# A nanobody against a DUF6817 domain-containing protein

The nanobody covered a surface of its target, a DUF6817 domain-containing protein, that had two parts. One was a largely helical patch with hydrophobic side chains and acidic neighbours. The other was a group of loops offering ring-shaped side chains and backbone hydrogen-bond partners.

Target sequence: MTALSPATDQAVTLLREFGAESITHPGGTLLTHLQRVQARLATWQARPALQLAGLCHAFYGTDGFPTPLLSLDRRGDLAAVIGAEAEAIVYLYASCDRKATYPALHQANAAFHDRFTGLSHVPELQSRHDFTELTAANELDLAIADSAVHDMWGPQLLALFTRVQKLLSADAWLACRTALAAPTSQPTNHDAGSNKSARKADQR

Starting nanobody: DVQLQASGGGSVQAGGSLRLSCVASQNVFRLFLQGWYRQVPGSQRERVALIFGDMAKAAGSVEGRFTISRDNAKNSIYLQMNNLKPEDSAVYYCRANVGKEYWGQGTQVTVSS

Predicted complex (target, then binder):
């Protein structure tokens, strides 16, 4: 990343203020995970708002990692840093009740269940694309960071992304197929206490 | 700074059962990836049963016989091992991967034919 936007710099500063650099996470720290997700979305040519949402997707917690960095009554503070469009994507991602939402996500009229409010709604198509693209970027980062995730849950993740393929960019879909295919590399079952990160629970 | 202590190993005849326990010094089993591995001398450690988020899965070699569970109030994970076979004899290690990887010291399981 040789040229970052002012919003990216401010978002990283905010993440550090809320301790993201001190929170352990698969592949290093929460901050480094978030930066890799942003970078992957940039590789997939996501627009700036989606890239910022990738960087900031953990602010309100998620269904798989529910401890937030920022209270929901402070959404305005995040929106002031990354803009309303990016903040809305962060909220949507964080709000997903995954067990209730994932099975029908591929259907245009399927309800999206909001775990914060307990209510359901039908997101607009762009929001469904954004949610699905961010989900792919996040899940791939975690599967790459820990080979046990790839080896044990790769088929289920690939099945999910196959079902929602029409909601993914071509680059995201190619990355999912490539990264989640049946194992073709050497065993990576390491022992002896080396640092490895676990992932957020965004499971089926 | 996180310590994992594995226990519950022992000797058992084929067809028997054992329950392994792993206690963490901190609440690390709510996060990301945790579970059980095993190692026979001269071989690499292999995955036995893991929890990823709220999803538990046993490796194919022990599917249907071993069940992993978690008790967050006790900072513990467990491995229920049923219908044990001599090829299940190994040192069993618990693991927590929360960004930094922590391993227990292991507990020996020996299954006699």
């Amino acid at each position: 990343m040789t040229a970052l936007s002012p919003a990216t710099d401010q978002a990283v500063t905010l993440l550090r203020e809320f301790g993201a650099e001190s929170i352990t996470h698969p592949g290093g720290t929460l901050l480094t995970h978030l930066q890799r997700v942003q970078a992957r979305l940039a590789t997939w040519q996501a627009r700036p708002a989606l890239q910022l949402a990738g960087l900031c997707h953990a602010f309100y917690g998620t269904d798989g990692f529910p401890t937030p960095l920022l209270s929901l009554d402070r959404r305005g503070d995040l929106a002031a840093v990354i803009g309303a469009e990016a903040e809305a994507i962060v909220y949507l991602y964080a709000s997903c009740d995954r067990k209730a939402t994932y099975p029908a996500l591929h259907q245009a009229n399927a309800a999206f269940h909001d775990r914060f409010t307990g209510l359901s709604h039908v997101p607009e198509l762009q929001s469904r694309h954004d949610f699905t693209e961010l989900t792919a970027a996040n899940e791939l980062d975690l599967a790459i960071a820990d080979s046990a995730v790839h080896d044990m849950w790769g088929p289920q993740l690939l099945a999910l992304f196959t079902r929602v393929q029409k909601l993914l960019s071509a680059d995201a879909w190619l990355a999912c197929r490539t990264a989640l295919a049946a194992p073709t590399s050497q065993p990576t079952n390491h022992d002896a206490g080396s640092n490895k990160s676990a992932r957020k629970a965004d499971q089926r | 700074d996180v310590q994992l202590q594995a226990s519950g190993g022992g000797s058992v005849q084929a067809g028997g059962s054992l329950r392994l326990s792993c206690v963490a010094s901190q609440n690390v089993f709510r996060l990301f990836l945790q579970g059980w591995y095993r190692q026979v001398p001269g071989s690499q450690r292999e995955r036995v049963a893991l929890i990823f988020g709220d999803m538990a899965k046993a490796a194919g070699s022990v599917e249907g016989r071993f069940t992993i569970s978690r008790d967050n109030a006790k900072n513990s994970i467990y491995l229920q091992m049923n219908n044990l076979k001599p090829e299940d004899s190994a040192v069993y290690y618990c693991r927590a991967n929360v960004g930094k990887e922590y391993w227990g010291q292991g507990t020996q399981v020996t299954v006699s034919s």

Residues are numbered sequentially along each chain, not by an antibody scheme. All structures and outcomes here were predicted by computation, and none was measured.

At the start, the binder's CDR2 loop gathered around target Val149, Met152 and Trp153, while CDR1 reached target His25, Pro26 and Phe65. Binder Arg47 in the framework and Arg95 in CDR3 formed salt bridges with target Asp151 and Asp146, respectively. Each candidate was made from, and compared with, the best design so far, called the template.

## 1. Met55→Arg

Binder Met55, in CDR2, lay against target Trp153. With arginine there, the candidate ranked higher and became the template.

Arg55 kept the tryptophan contact and added a salt bridge to target Glu139, despite approaching the positive target Arg98. The binder shifted, bringing its Phe32 against target Thr24 and its Leu50 against target Ala148. Arginine probably suited the site because its long stem could cover the ring, as methionine had, while its charged tip reached the acid.

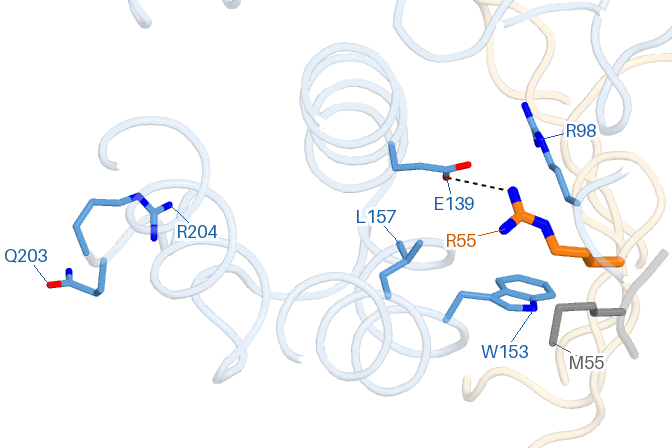
Met55→Arg, with the old side chain in gray, the new one in orange and target residues, including Arg98, Glu139 and Trp153, in blue. Here and below, any dashes link polar atoms that lie close in one sampled model; the text follows the consensus of the predictions, so the two can differ.

## 2. Arg30→Ala

Binder Arg30, in CDR1, had no lasting contact with the target. Shortening it to alanine left predicted affinity about the same, and the template stayed.

Ala30 found no steady partner either, although binder Leu31 gained contact with target Phe65. In this template the long, charged side chain apparently contributed little.

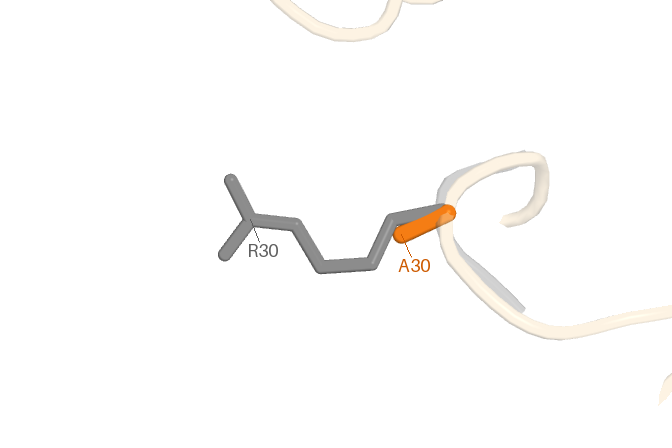
Arg30→Ala, with no target residue near enough to be drawn.

## 3. Asn97→Arg

Binder Asn97, in CDR3, formed a hydrogen bond with target Asp146. The arginine candidate ranked about level with the template and was not adopted.

Arg97 made a salt bridge to the same aspartate, but the binder moved. Its Leu33 left target Asp146 and Val149, and its Arg47 lost a hydrogen bond to target Ser147. These losses may have offset the new charge pair.

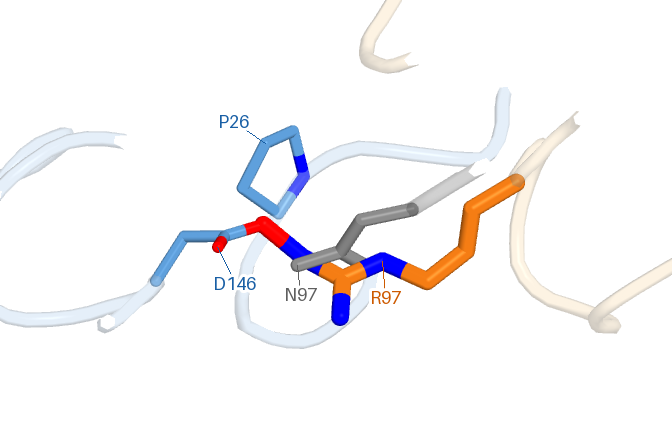
Asn97→Arg beside target Pro26 and Asp146.

## 4. Phe32→Glu

Binder Phe32, in CDR1, rested against target Thr24, His25, Pro26 and Phe65. Glutamate performed about equally in silico, so the template was retained.

Glu32 still touched all of these except Thr24. Its methylene groups may have supplied enough contact surface, suggesting that an aromatic ring was not essential here.

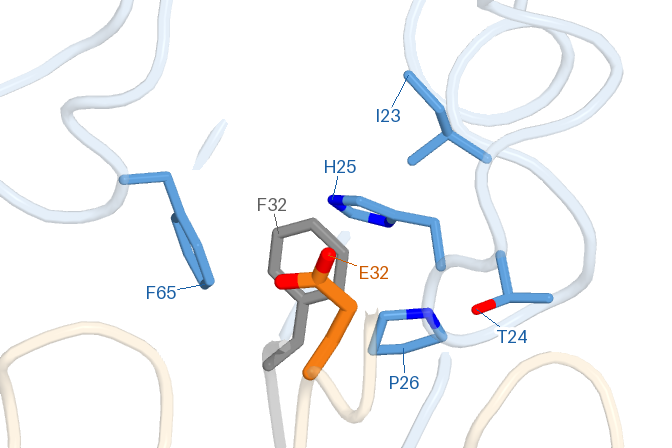
Phe32→Glu among target Thr24, His25, Pro26 and Phe65.

## 5. Val98→Ser

Binder Val98, in CDR3, leaned on target Thr24 and hydrogen-bonded to it through the binder's backbone. Serine made no clear difference to the ranking and was not carried forward.

Ser98 only grazed Thr24, and the binder shifted, losing the same Leu33 and Arg47 contacts as in candidate 3. The contacts do not explain why these losses cost so little.

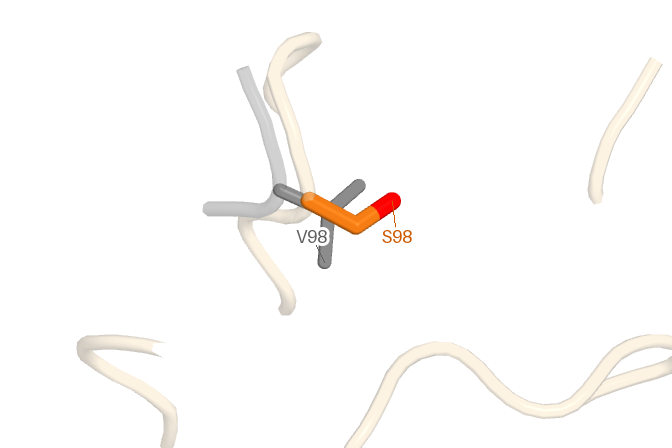
Val98→Ser, with the old binder laid onto the new pose and no target residue near enough to be drawn.

## 6. Arg55→Tyr

Binder Arg55 paired with target Glu139 and lay along target Trp153. With tyrosine in its place, predicted affinity fell sharply, and the template kept arginine.

The candidate could not be placed reliably on the target, so its contacts were unknown. A rigid, neutral ring cannot form the salt bridge, and it may also have fitted poorly where flexible methionine and arginine had been accommodated.

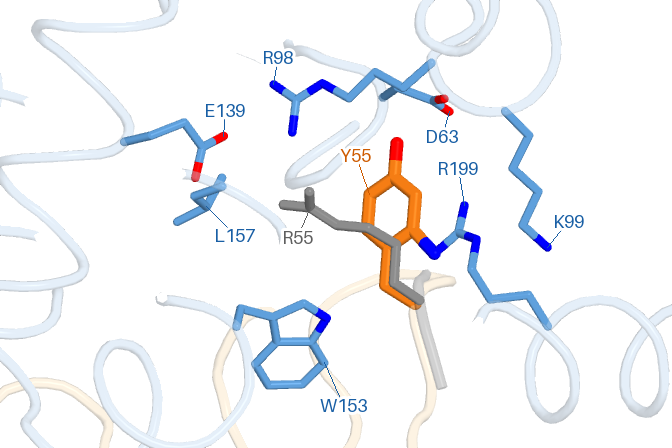
Arg55→Tyr with nearby target residues, including Arg98, Glu139 and Trp153.

## 7. Arg55→Leu

Leucine replaced the same CDR2 arginine, which touched target Glu139 and Trp153 and sat close to target Arg98. This candidate underperformed by a wide margin in silico and was dropped.

No dependable binding arrangement emerged. Leucine would remove any repulsion from Arg98, but a shorter, branched hydrocarbon apparently could not replace arginine's reach and charge.

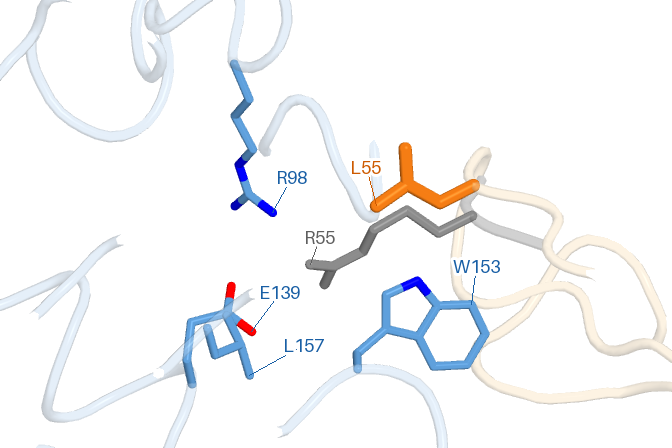
Arg55→Leu beside target Arg98, Glu139, Trp153 and Leu157.

## 8. Ile51→Val and Gly99→Ala

Binder Ile51, in CDR2, brushed target Trp153, while binder Gly99, in CDR3, skimmed the target loop from Thr24 to Gly28. The candidate with both changes ranked lower, and neither was kept.

Val51 remained marginal to the interface, Ala99 pressed against Thr24, and the binder shifted. The added methyl group may have hindered a close approach to the loop, but the two changes were not tested separately.

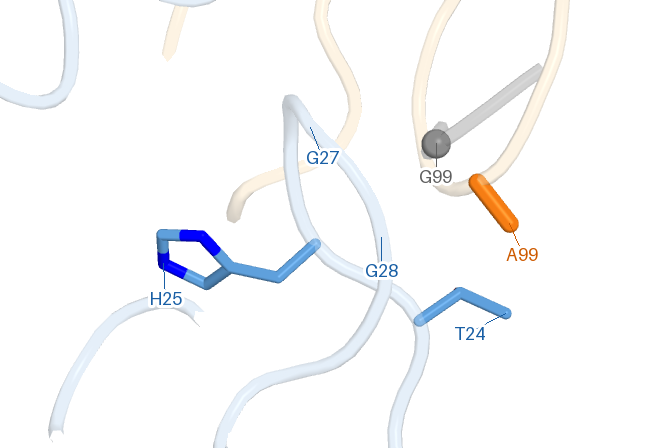
Gly99→Ala beside target Thr24, His25, Gly27 and Gly28.

## 9. Leu50→Lys

Binder Leu50, in CDR2, nestled among target Ala148, Met152 and Trp153. Lysine there was expected to reduce affinity greatly, so leucine stayed.

The binder's position became uncertain. The likely cause was placing a charge among nonpolar side chains, where it would give up water without gaining an acidic partner.

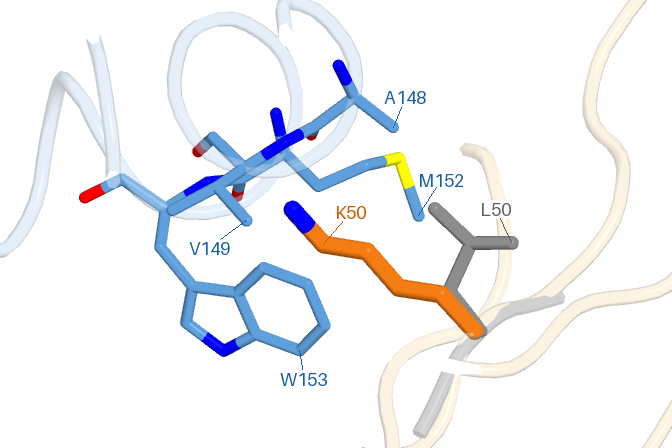
Leu50→Lys, with the variant laid onto the earlier design's pose beside target Ala148, Val149, Met152 and Trp153.

## 10. Phe32→His and Arg55→Lys

Binder Phe32 contacted target Thr24, His25, Pro26 and Phe65, and binder Arg55 engaged target Glu139 and Trp153. Predicted affinity fell when both were changed, and the template stood.

In a shifted pose, His32 hydrogen-bonded to the side chain and backbone of Thr24 but lost the other loop contacts. Lys55 preserved the salt bridge and the tryptophan contact. Binder Leu31 also met target Phe65, and binder Phe52 met target Pro26. These contacts do not readily explain the decline, and neither change can be blamed alone.

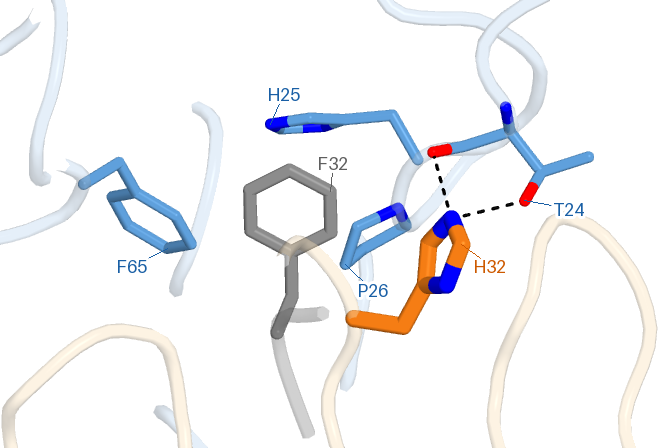
Phe32→His among target Thr24, His25, Pro26 and Phe65.

## 11. Ile51→Pro, Arg55→Phe and Ala56→Val

In the binder's CDR2, Ile51 and Ala56 lightly touched target Trp153, while Arg55 lay against it and paired with target Glu139. The combined candidate ranked far lower and was set aside.

It yielded no trustworthy model of the complex. Losing arginine was a plausible cause, given candidates 6 and 7, although proline or the bulkier valine could also have distorted CDR2.

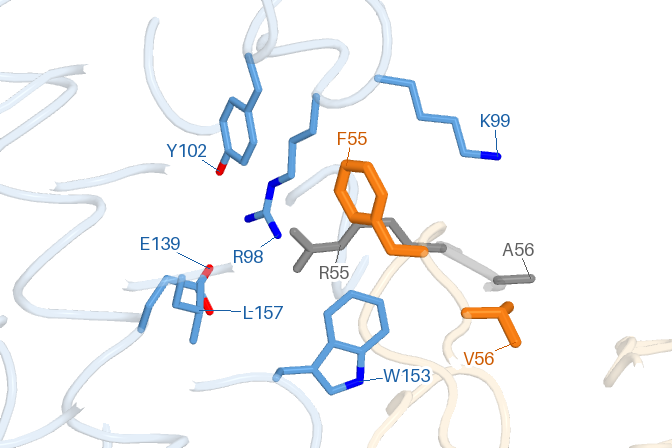
Arg55→Phe and Ala56→Val with target residues including Arg98, Glu139 and Trp153.

## 12. Arg55→His

Histidine took the place of binder Arg55 next to target Glu139 and Trp153. The candidate underperformed heavily in silico, leaving the template unchanged.

Its placement was too uncertain for contacts to be read. Histidine is shorter than arginine and mostly uncharged at neutral pH, so it probably could not sustain the salt bridge.

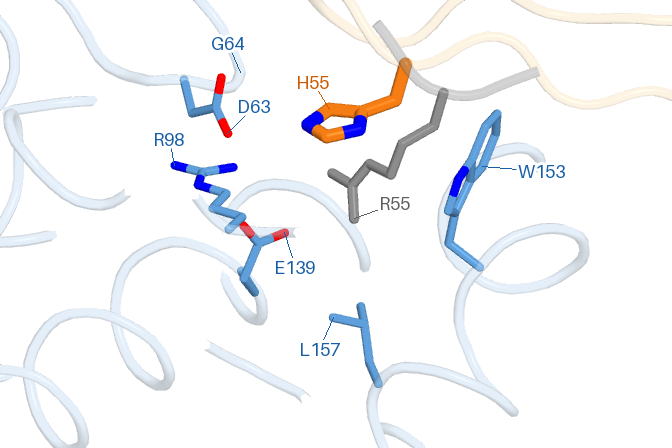
Arg55→His with target residues including Asp63, Arg98, Glu139 and Trp153.

## 13. Val28→Ile, Phe32→Asn and Leu33→Pro

In the binder's CDR1, Val28 had no regular partner, Phe32 touched target Thr24, His25, Pro26 and Phe65, and Leu33 touched target Asp146 and Val149. Together the changes were expected to enhance affinity, and all three entered the template.

Ile28 still made no steady contact. Asn32 hydrogen-bonded to Thr24 and the backbone of His25, while Pro33 touched Pro26 and Val149, spanning both parts of the site. As the binder shifted, its Arg30 gained a hydrogen bond to target Thr67 and its Leu31 met target His25 and Phe65. Binder Arg47 lost its bond to target Ser147, and binder Arg55 moved away from target Arg98.

Proline may have stiffened CDR1 in a shape that suited asparagine's hydrogen bonds, but the credit belongs to the group.

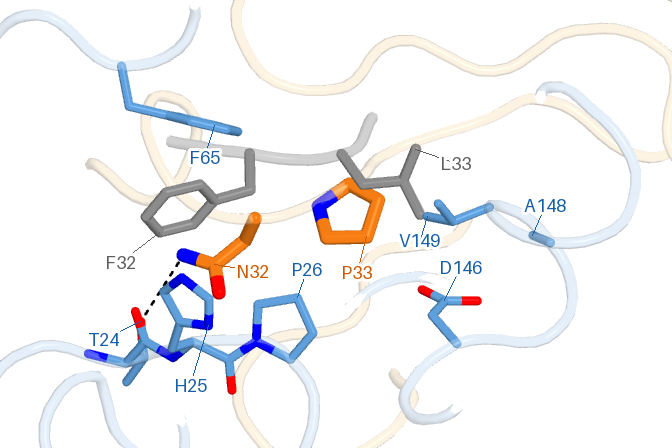
Phe32→Asn and Leu33→Pro with target residues including Thr24, His25, Pro26 and Val149.

## 14. Arg30→Ser

Binder Arg30 now hydrogen-bonded to target Thr67. Predicted affinity rose with serine, and this candidate became the template.

Ser30 settled against target Phe65. Binder Asn32 lost its bond to the target His25 backbone, binder Phe52 lost contact with target Pro26, and binder Arg55 again neared target Arg98. A small residue may have fitted the altered CDR1 better. Alanine had been neutral in an earlier template, so the benefit could reflect either the new surroundings or serine itself.

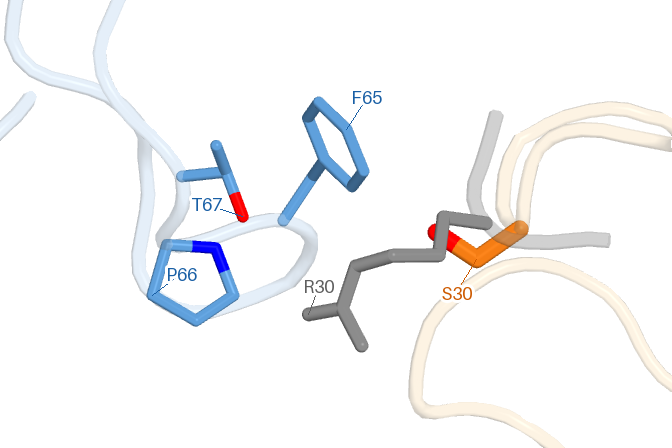
Arg30→Ser beside target Phe65, Pro66 and Thr67.

## 15. Phe52→Met and Ala59→Ser

In CDR2, binder Phe52 lay against target Leu142, Val149 and Trp153, while binder Ala59 just reached target Met152. The candidate outperformed the template in silico, and both changes were kept.

Met52 retained Val149 and Trp153 but not Leu142, Ser59 stayed peripheral, and binder Pro33 lost a contact with target Asp146. Flexible methionine might have fitted the patch more comfortably, but the contacts do not account for the gain, and neither change was isolated.

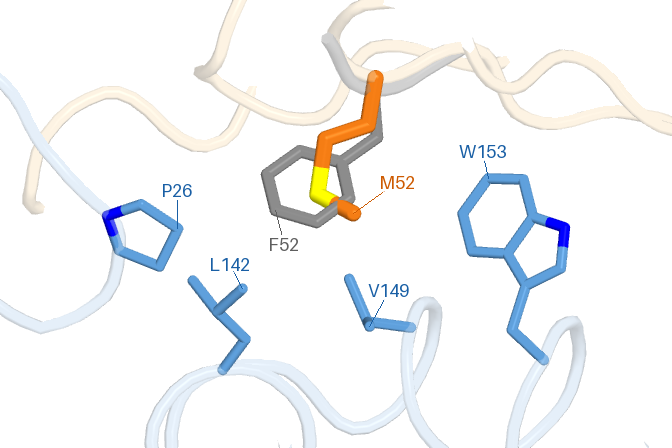
Phe52→Met among target Pro26, Leu142, Val149 and Trp153.

## The resulting design and the target's preferences

Candidate 15 was the best overall. It ranked far above the start and had a confidently predicted interface. It carried Val28→Ile, Arg30→Ser, Phe32→Asn, Leu33→Pro, Phe52→Met, Met55→Arg and Ala59→Ser.

Final nanobody: DVQLQASGGGSVQAGGSLRLSCVASQNIFSLNPQGWYRQVPGSQRERVALIMGDRAKASGSVEGRFTISRDNAKNSIYLQMNNLKPEDSAVYYCRANVGKEYWGQGTQVTVSS

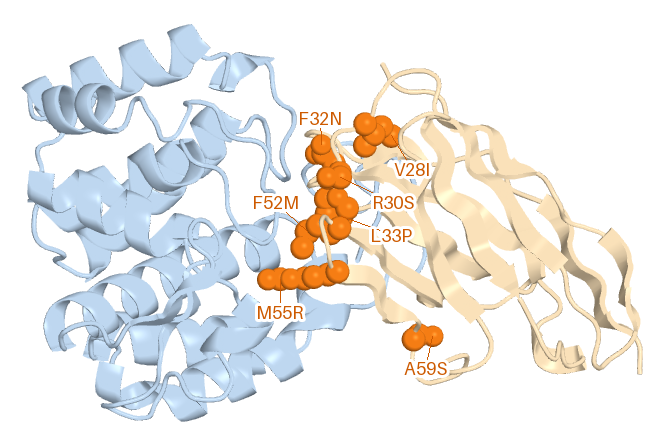
The whole final complex, with the target in pale blue, the binder in pale orange and side chains that differ from the start as orange spheres.

On the helical patch, the predictions favored nonpolar cover for target Val149 and Trp153, supplied by binder Leu50 and Met52, with binder Lys57 lying along target Met152 and Trp153. Nearby, they favored long, positive side chains facing acids: binder Arg55 with target Glu139, Arg47 with Asp151 and Arg95 with Asp146. Only the first of these pairs was probed by changes.

At the target's loops, the predictions favored a CDR1 combining small Ser30, hydrogen-bonding Asn32 and rigid Pro33, with binder Leu31 against target His25 and Phe65. In CDR3, binder Gly99 made a backbone hydrogen bond with target His25, and neutral Asn97 was a sufficient partner for target Asp146.

The predictions argued most strongly against lysine at binder position 50 and against a ring or leucine at position 55. More tentatively, they favored leaving binder position 99 as glycine.